# A nanobody against a BlaI/MecI/CopY family regulator

A glutamine lies on a strand of the target, its amide able both to give and to accept hydrogen bonds. Around it, strands, loops and helices form the binding site on this BlaI/MecI/CopY family transcriptional regulator from Gemmiger formicilis. The binder is a 122-residue nanobody. All structures and outcomes here come from computational prediction of the interface, and none has been measured.

Target sequence: MENTRPFHITKAEDQIMNILWSVKEPLSQQQIVMVASDSGEMTFKERSIFTLLNGLMDKGMVQEAGFVRSGKTYARTFQPTMTRPEWYANAVYNSLDGKEANEFLHILRRLLKEEPTE

Starting nanobody: EVQLQASGGGLVQAGGSLRLSCAASGSIVSINSVAWYRQSPGKERELVAKSGIDRTYYADSVKGRFTISNDAAKNTVDLQMNSLKPEDTAVYYCNAIMNYKSGGKIYLANVWGQGTQVTVSS

Co-folded model of the target and the binder:
């Protein structure tokens, strides 16, 4: 059995995931770097993007989603495999026991001031 | 643990159709995405179709001819291939990203099935 901690990511990986979760379309490596750079708080070196994305794909958190034109060539695009709420739900399930998870849900509902049913 | 099995390949004449199936088994919590890849001798493996969170991708070479679809009752994702051409001849692989449960915890897996041969004759 691997000693890997499921649903754990580095700060750099977290920034990449939040970029991918914030858009409604897959992004190329260059597009991800551009968004991170434009934020003014890039947590990874630009040339590390290939390694970081491969790591996220190996973890199953990111997948290839097709191609986009990049100058005279095409670049792979990437998207998340889960929504951000799905990712956090799995992380909570793994980190908390049943009592703690139920208490977590109660606390979260209270913080949201229980939204009306649609 | 989880496994994938691709099936449905075979020999077909140009213009014909085949339906490939990718079946998942094991302690599956959810299937987040399924993809079909193909590889011809002497060529790199290429992405053919992918069903993801909120959209489906098709390679230009198969767009309009191939359709990916789900069968939730059988826990399978199928690739319907119509108007087949000799250049579609390849080994076809399915790949899935899924959550599975082991030892009381949920894990994320990137799983590959064994290939199924598709041969299109003229």
């Amino acid at each position: 059995m691997e000693n890997t901690r499921p649903f754990h990511i580095t700060k750099a990986e977290d920034q990449i995931m939040n970029i991918l979760w914030s858009v409604k379309e897959p992004l190329s490596q260059q597009q991800i770097v551009m968004v991170a750079s434009d934020s003014g708080e890039m947590t990874f070196k630009e040339r590390s993007i290939f390694t970081l994305l491969n790591g996220l794909m190996d973890k199953g958190m990111v997948q290839e989603a097709g191609f986009v034109r990049s100058g005279k060539t095409y670049a792979r695009t990437f998207q998340p495999t889960m929504t951000r709420p799905e990712w956090y739900a799995n992380a909570v399930y793994n980190s908390l026991d049943g009592k703690e998870a139920n208490e977590f849900l109660h606390i979260l509902r209270r913080l949201l001031k229980e939204e009306p049913t649609e | 643990e989880v496994q994938l099995q691709a099936s449905g390949g075979g020999l077909v004449q140009a213009g014909g159709s085949l339906r490939l199936s990718c079946a998942a088994s094991g302690s599956i919590v959810s299937i987040n995405s399924v993809a079909w890849y193909r590889q011809s001798p002497g060529k790199e493996r290429e992405l053919v179709a992918k069903s993801g969170i909120d959209r489906t991708y098709y390679a230009d070479s198969v767009k309009g001819r191939f359709t990916i679809s789900n069968d939730a009752a059988k826990n399978t994702v199928d690739l319907q291939m119509n108007s087949l051409k000799p250049e579609d001849t390849a080994v076809y692989y399915c790949n899935a990203i899924m959550n599975y449960k082991s030892g009381g915890k949920i894990y994320l897996a990137n799983v590959w099935g064994q290939g199924t041969q598709v041969t299109v004759s003229s």

Numbering runs sequentially along each chain, with no antibody scheme applied. The glutamine is target Gln63, and the nanobody meets it with CDR1 and CDR2, while CDR3 reaches the target helix bearing Tyr93 and Asn94. Each round alters the current lead, the best design so far, and is compared with it.

## Round 1: K50R

Swapping in K50R is predicted to make the nanobody a much stronger binder. In CDR2, Lys50 lies against target Gln63 and hydrogen-bonds to the backbone of target Glu64, and Arg50 does the same. Its flat guanidinium, rich in hydrogen-bond donors, may suit the strand better, although the contacts alone do not explain so large a gain. This design becomes the current lead.

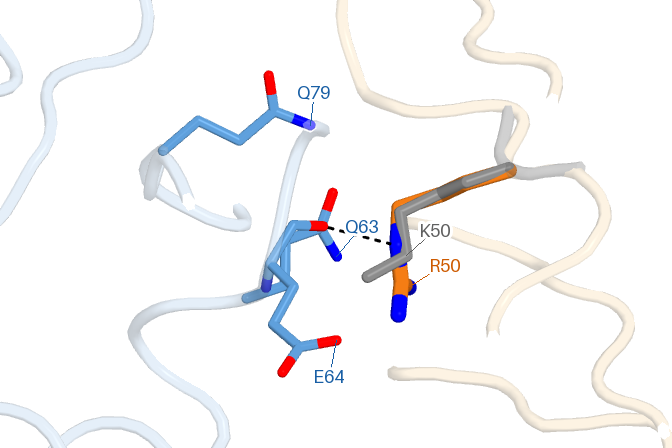
K50R near target Gln63, Glu64 and Gln79, with the old side chain in gray, the new one in orange and target residues in blue. Each close-up shows one of several predicted models, with close polar atoms joined by dashes; the text goes by what most predictions agree on, which may be fewer bonds.

## Round 2: S33R

In the predictions, S33R appears to compromise binding severely. Ser33 of CDR1 hydrogen-bonds to target Gln63, whereas the arginine variant cannot be placed reliably on the target. A long, charged side chain probably finds no room here. Ser33 stays.

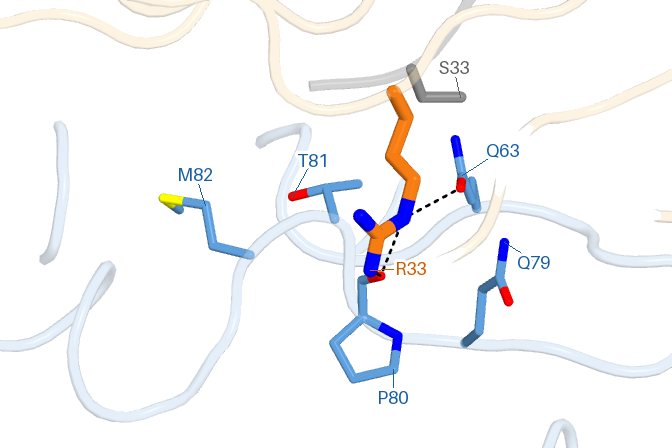
S33R near target Gln63, Gln79, Pro80, Thr81 and Met82.

## Round 3: Y107V

The Y107V mutant looks like a step backward in predicted binding. The CDR3 tyrosine rests against target Pro6, while valine touches target Asn3 instead. Binder Leu108 picks up the proline, and binder Lys105 stops leaning on target Asn94. Aromatic faces pair well with proline rings, which valine presumably cannot imitate. The swap is dropped.

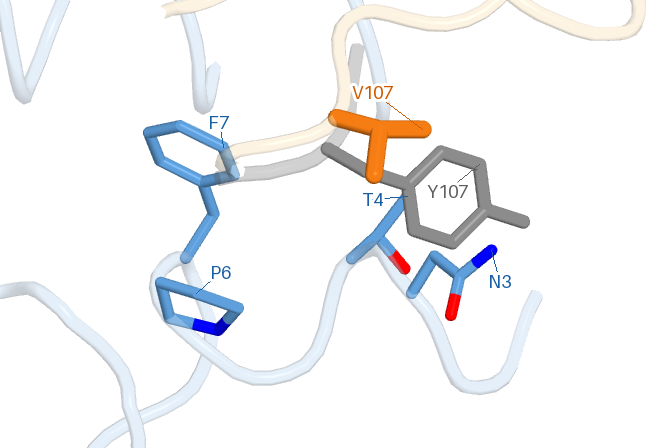
Y107V near target Asn3, Thr4, Pro6 and Phe7.

## Round 4: I53L and Y57M

Swapping in I53L and Y57M, both in CDR2, is expected to leave an equally good binder. Leu53 keeps the isoleucine's contacts with target Thr81 and Met82 and adds Pro80. Met57 covers target Ala65 and Gly66, as the tyrosine does, and also reaches Phe67. Both positions seem to accept these nonpolar substitutes, but the lead is unchanged.

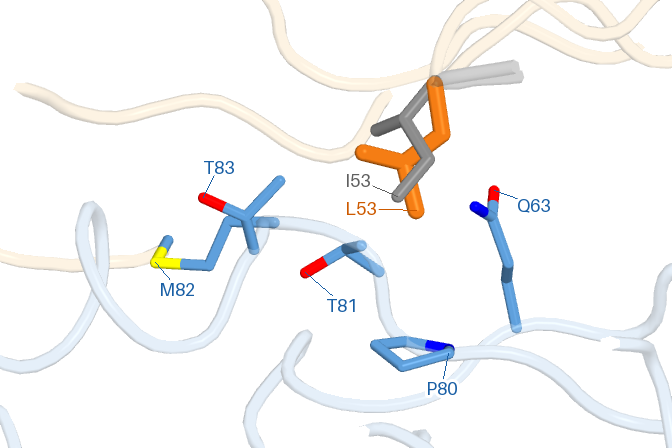
I53L near target Gln63, Pro80, Thr81, Met82 and Thr83.

## Round 5: Y57F

As modelled, Y57F appears to be neutral. Phenylalanine keeps the binder's ring over target Ala65 and Gly66 and also touches Phe67. The tyrosine hydroxyl therefore seems to contribute little. The current lead keeps Tyr57.

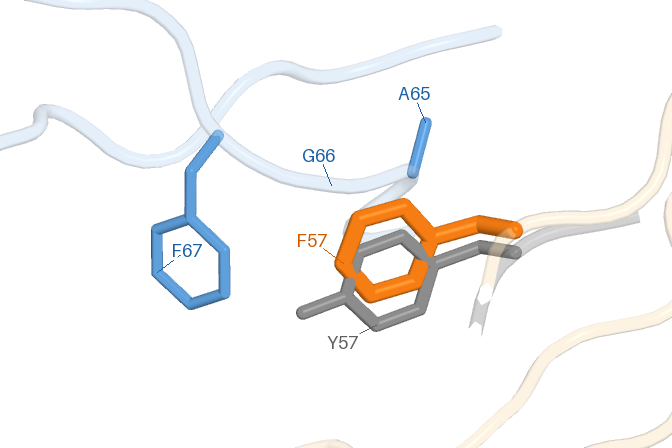
Y57F near target Ala65, Gly66 and Phe67.

## Round 6: I106Y

The I106Y mutant looks level with the current lead in predicted binding. This CDR3 position still touches target Tyr93 and makes its backbone hydrogen bond to target Asn94, but cedes target Phe7 to binder Leu108. Binder Asn32 also gains a hydrogen bond to the backbone of target Thr81. These changes may simply offset one another, and Ile106 stays.

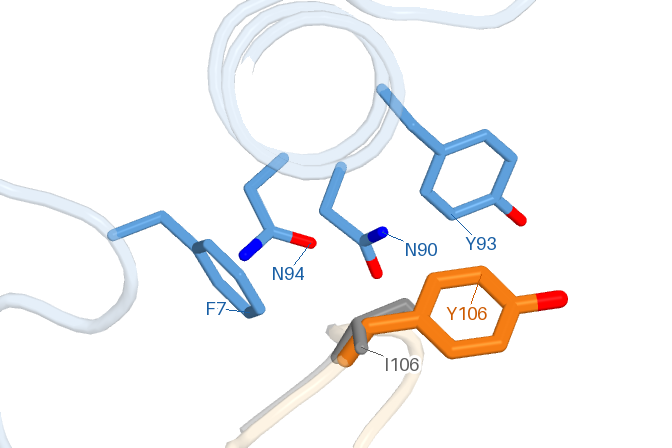
I106Y near target Phe7, Asn90, Tyr93 and Asn94.

## Round 7: G52A

Swapping in G52A should leave predicted binding about where it is. Glycine and alanine at this CDR2 position both merely graze target Gln63 and Gln79, though binder Ile53 loses touch with target Thr81. The extra methyl apparently fits without finding useful surface, and it is not kept.

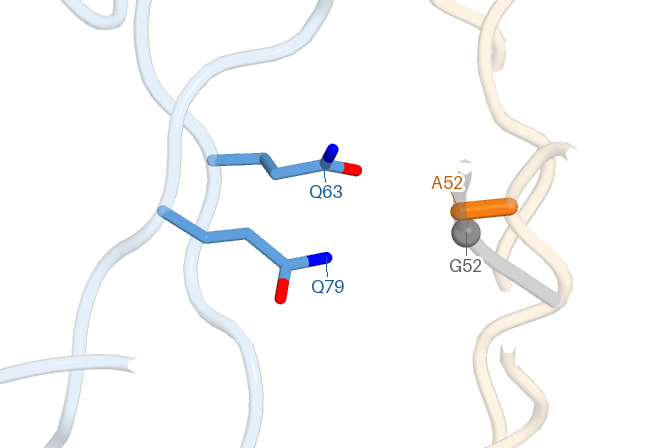
G52A near target Gln63 and Gln79.

## Round 8: D54I

By prediction, D54I appears to make little difference. Asp54 of CDR2 has no consistent partner, whereas isoleucine lies against target Lys24, Glu25, Pro26, Gln79 and Pro80 and forms a backbone hydrogen bond to Gln79. Binder Arg55 trades its bond to the target Lys24 backbone for one to Gln79, and binder Asn99 bonds to target Asn90. The contacts do not explain why this richer interface brings no gain. Asp54 remains.

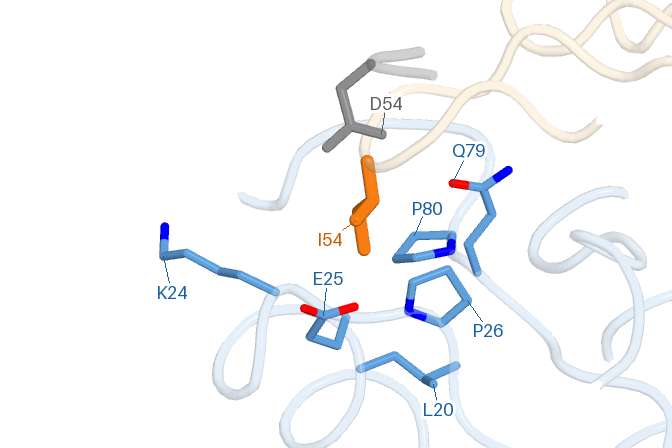
D54I near target Leu20, Lys24, Glu25, Pro26, Gln79 and Pro80.

## Round 9: S33G and L108P

The S33G and L108P double mutant looks like an improvement in predicted binding. Gly33 holds target Gln63 through its backbone, replacing the serine's hydrogen bond. In CDR3, Leu108 touches target Gly60, Met61 and Met82, while Pro108 sits against Phe7 and Gly60.

CDR2 adjusts too: Ser51 gains a backbone hydrogen bond to target Gln79, Ile53 releases target Thr81 and Met82, and Arg55 loses its bond to the target Lys24 backbone. Glycine may allow a closer approach and proline may stiffen CDR3, but neither swap can be credited alone. Both enter the current lead.

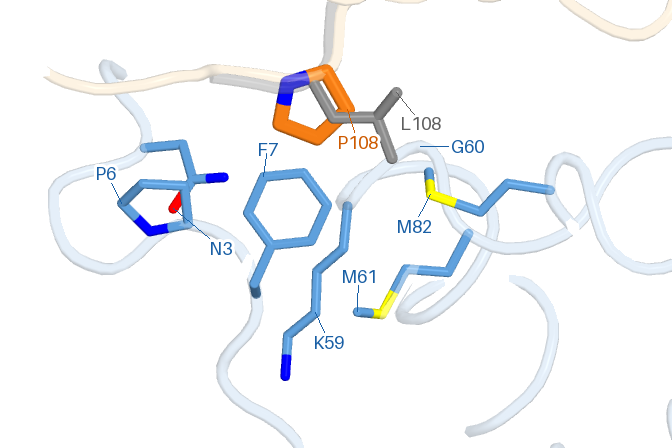
L108P near target Asn3, Pro6, Phe7, Lys59, Gly60, Met61 and Met82.

## Round 10: Y107W

Swapping in Y107W is predicted to give a comparable binder. Tryptophan rests on target Pro6 just as tyrosine does, and binder Ile53 gains contact with target Pro80. Set beside the valine result, this suggests that an aromatic face matters and that enlarging it adds little. Tyr107 stays.

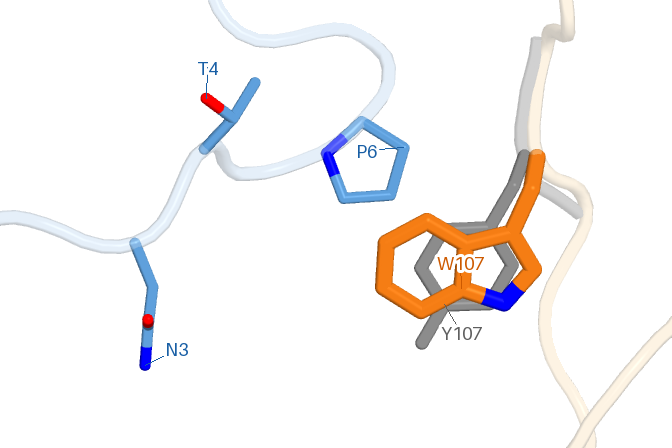
Y107W near target Asn3, Thr4 and Pro6.

## Round 11: N99L

In the model, N99L appears to boost binding. Asn99 of CDR3 only brushes target Phe7, Met82, Glu86 and Asn90, whereas leucine settles against Met82. Binder Ile53 now touches target Pro80 and Met82, and binder Asp54 meets target Lys24, although binder Tyr37 loses a hydrogen bond to target Glu64. A hydrocarbon side chain is probably a better neighbour for methionine than an underused amide. Leu99 joins the current lead.

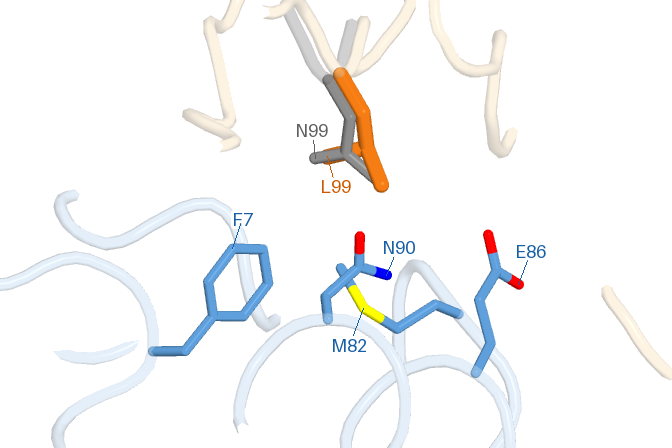
N99L near target Phe7, Met82, Glu86 and Asn90.

## Round 12: I53Q and G104M

The I53Q and G104M mutant looks like a large step backward in predicted binding. Ile53 lies against target Pro80, Met82 and Thr83, but glutamine finds no lasting partner. In CDR3, Met104 only skims target Tyr93, as glycine does. The binder regains the Tyr37 bond to target Glu64 but loses the Ser51 bond to Gln79, the Asp54 contact with Lys24 and the Arg55 salt bridge with Glu25.

A polar amide on a largely nonpolar patch is the likelier cause, though the swaps are not tested separately. Neither is kept.

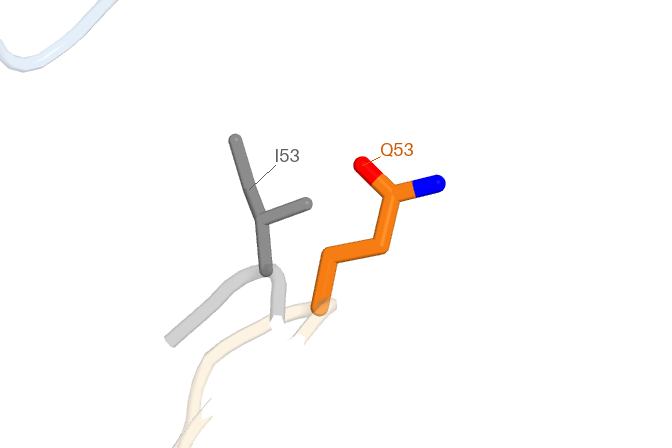
I53Q, with the old binder laid onto the new pose and no target residue close enough to be drawn.

## Round 13: D54E and R55Y

Swapping in D54E and R55Y is expected to leave binding much the same. Glu54 touches target Lys24, as aspartate does. Tyr55 keeps the arginine's contacts with target Glu25 and Pro26 but cannot form its salt bridge, and binder Ile53 slips from target Pro80. The salt bridge thus seems dispensable, at least in this pairing. The current lead stands.

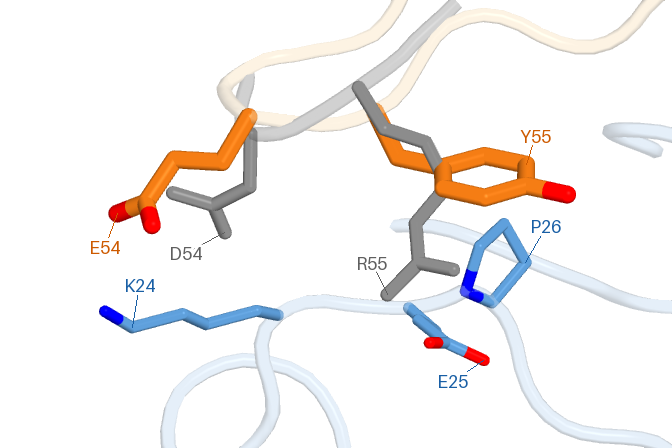
R55Y and D54E near target Lys24, Glu25 and Pro26.

## Round 14: R55Y and I97N

Together, R55Y and I97N appear to weaken predicted binding. Tyr55 now touches target Pro26 and Ala65, leaving Glu25. In CDR3, Ile97 lies against target Gly60 and Thr81; asparagine keeps Thr81, gives up Gly60 and hydrogen-bonds to target Gln63. Binder Tyr37 regains target Glu64, but Ser51, Asp54 and Leu99 lose target Gln79, Lys24 and Met82, respectively.

Since Tyr55 is tolerated alongside Glu54, suspicion falls on Asn97, whose hydrogen bond may not repay the lost nonpolar contact. Both swaps are dropped.

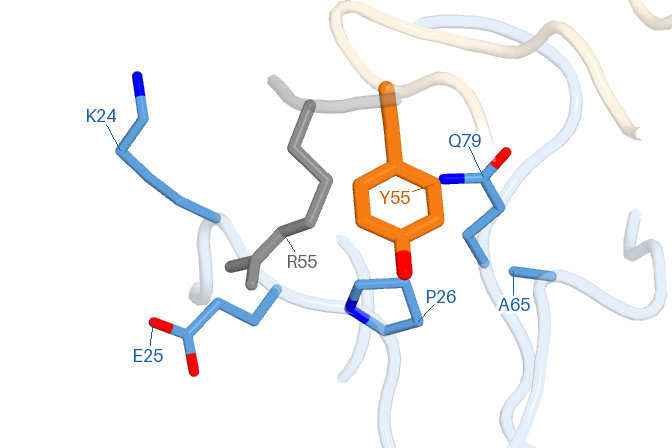
R55Y near target Lys24, Glu25, Pro26, Ala65 and Gln79.

## Round 15: G104Y

The G104Y mutant looks like a draw in predicted binding. Glycine at this CDR3 position grazes target Tyr93, and tyrosine does little more, brushing Tyr93 and Asn94. Binder Asp54 loses target Lys24. This tolerance of bulk strengthens the suspicion, without proving it, that Gln53 causes the loss in round 12. Gly104 stays.

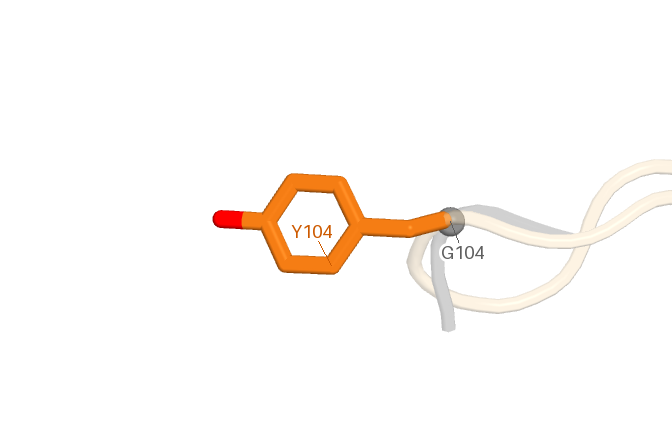
G104Y, with no target residue close enough to be drawn.

## Round 16: Y57L

Swapping in Y57L is predicted to leave a weaker binder. Leucine keeps target Ala65 but loses Gly66, and binder Ser51 loses its backbone bond to target Gln79. Tyrosine, phenylalanine and methionine all cover Gly66, so a flat ring or a long flexible chain may reach along this strand where branched leucine cannot. Tyr57 remains.

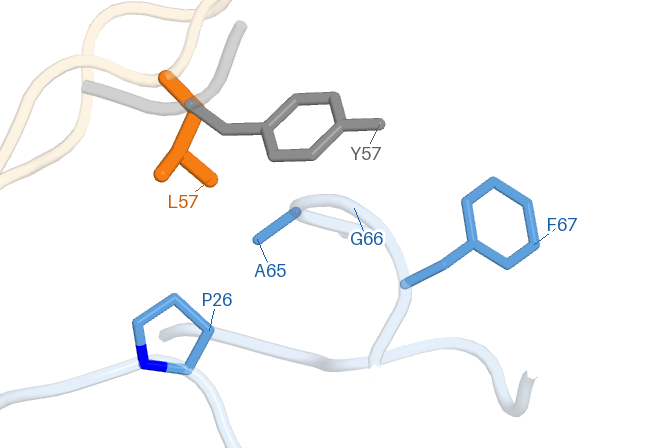
Y57L near target Pro26, Ala65, Gly66 and Phe67.

## Round 17: G33R and I106T

In the predictions, G33R with I106T appears to damage binding badly. In the lead, Gly33 bonds to target Gln63, while Ile106 touches target Phe7 and Tyr93 and bonds to Asn94. The variant has no dependable placement, so its contacts cannot be read. Arg33 alone has a similar effect in round 2 and could suffice here, leaving threonine's part unknown. Neither swap is kept.

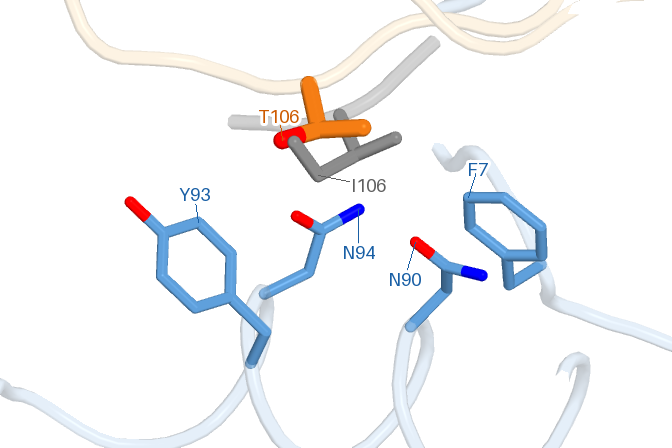
I106T near target Phe7, Asn90, Tyr93 and Asn94, with the variant laid onto the earlier design's pose.

## Round 18: S30R and D54K

The S30R and D54K mutant looks far weaker in predicted binding. In the lead, Ser30 of CDR1 hydrogen-bonds to target Glu86 and Asp54 touches target Lys24, but the variant's position on the target is too uncertain to interpret. Arg30 may be too bulky despite the nearby acid, or Lys54 may repel Lys24; the paired swaps cannot distinguish these causes. Both are dropped.

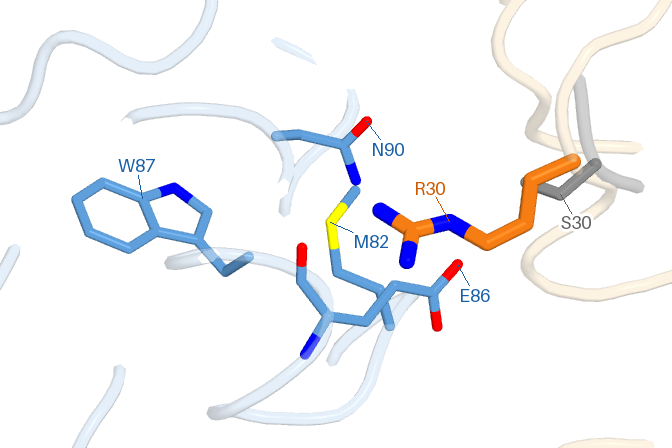
S30R near target Met82, Glu86, Trp87 and Asn90, with the variant laid onto the earlier design's pose.

## The final design

The best design is the lead from round 11, carrying S33G, K50R, N99L and L108P. Its interface is modelled with confidence, and it is predicted to bind far better than the starting nanobody.

Final nanobody: EVQLQASGGGLVQAGGSLRLSCAASGSIVSINGVAWYRQSPGKERELVARSGIDRTYYADSVKGRFTISNDAAKNTVDLQMNSLKPEDTAVYYCNAIMLYKSGGKIYPANVWGQGTQVTVSS

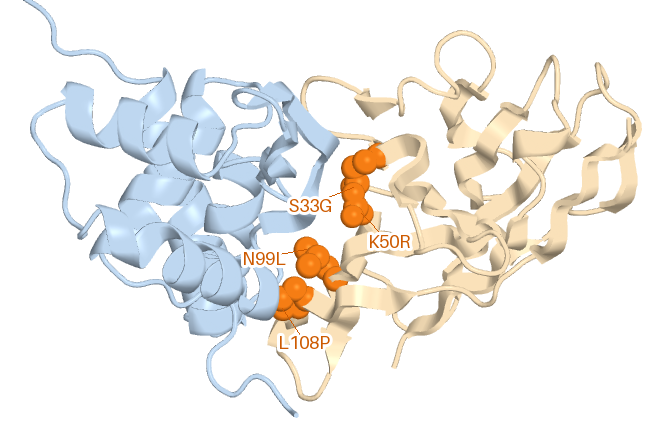
The whole final complex, with the target in pale blue, the binder in pale orange and side chains that differ from the start as orange spheres.

## What this target wants from a binder

At target Gln63 and Glu64, the predictions favor arginine at binder position 50 and a small residue at 33, with Gly33 and Pro108 favored as a pair. The backbone bond from binder Ser51 to target Gln79 seems worth preserving, since several weaker variants lose it.

Around target Pro80 to Thr83, they favor nonpolar side chains: leucine at binder position 99 and, less certainly, isoleucine or leucine at 53 and isoleucine at 97. Target Pro6 prefers an aromatic ring at 107, and target Gly66 a ring or methionine at 57. Isoleucine and tyrosine serve equally at 106, beside target Tyr93 and Asn94. Binder positions 52, 54, 55 and 104 accept some changes without predicted gain.

The predictions argue against arginine at 33, valine at 107 and leucine at 57. On the evidence of paired swaps only, they also discourage polar amides at 53 and 97, and Arg30 combined with Lys54.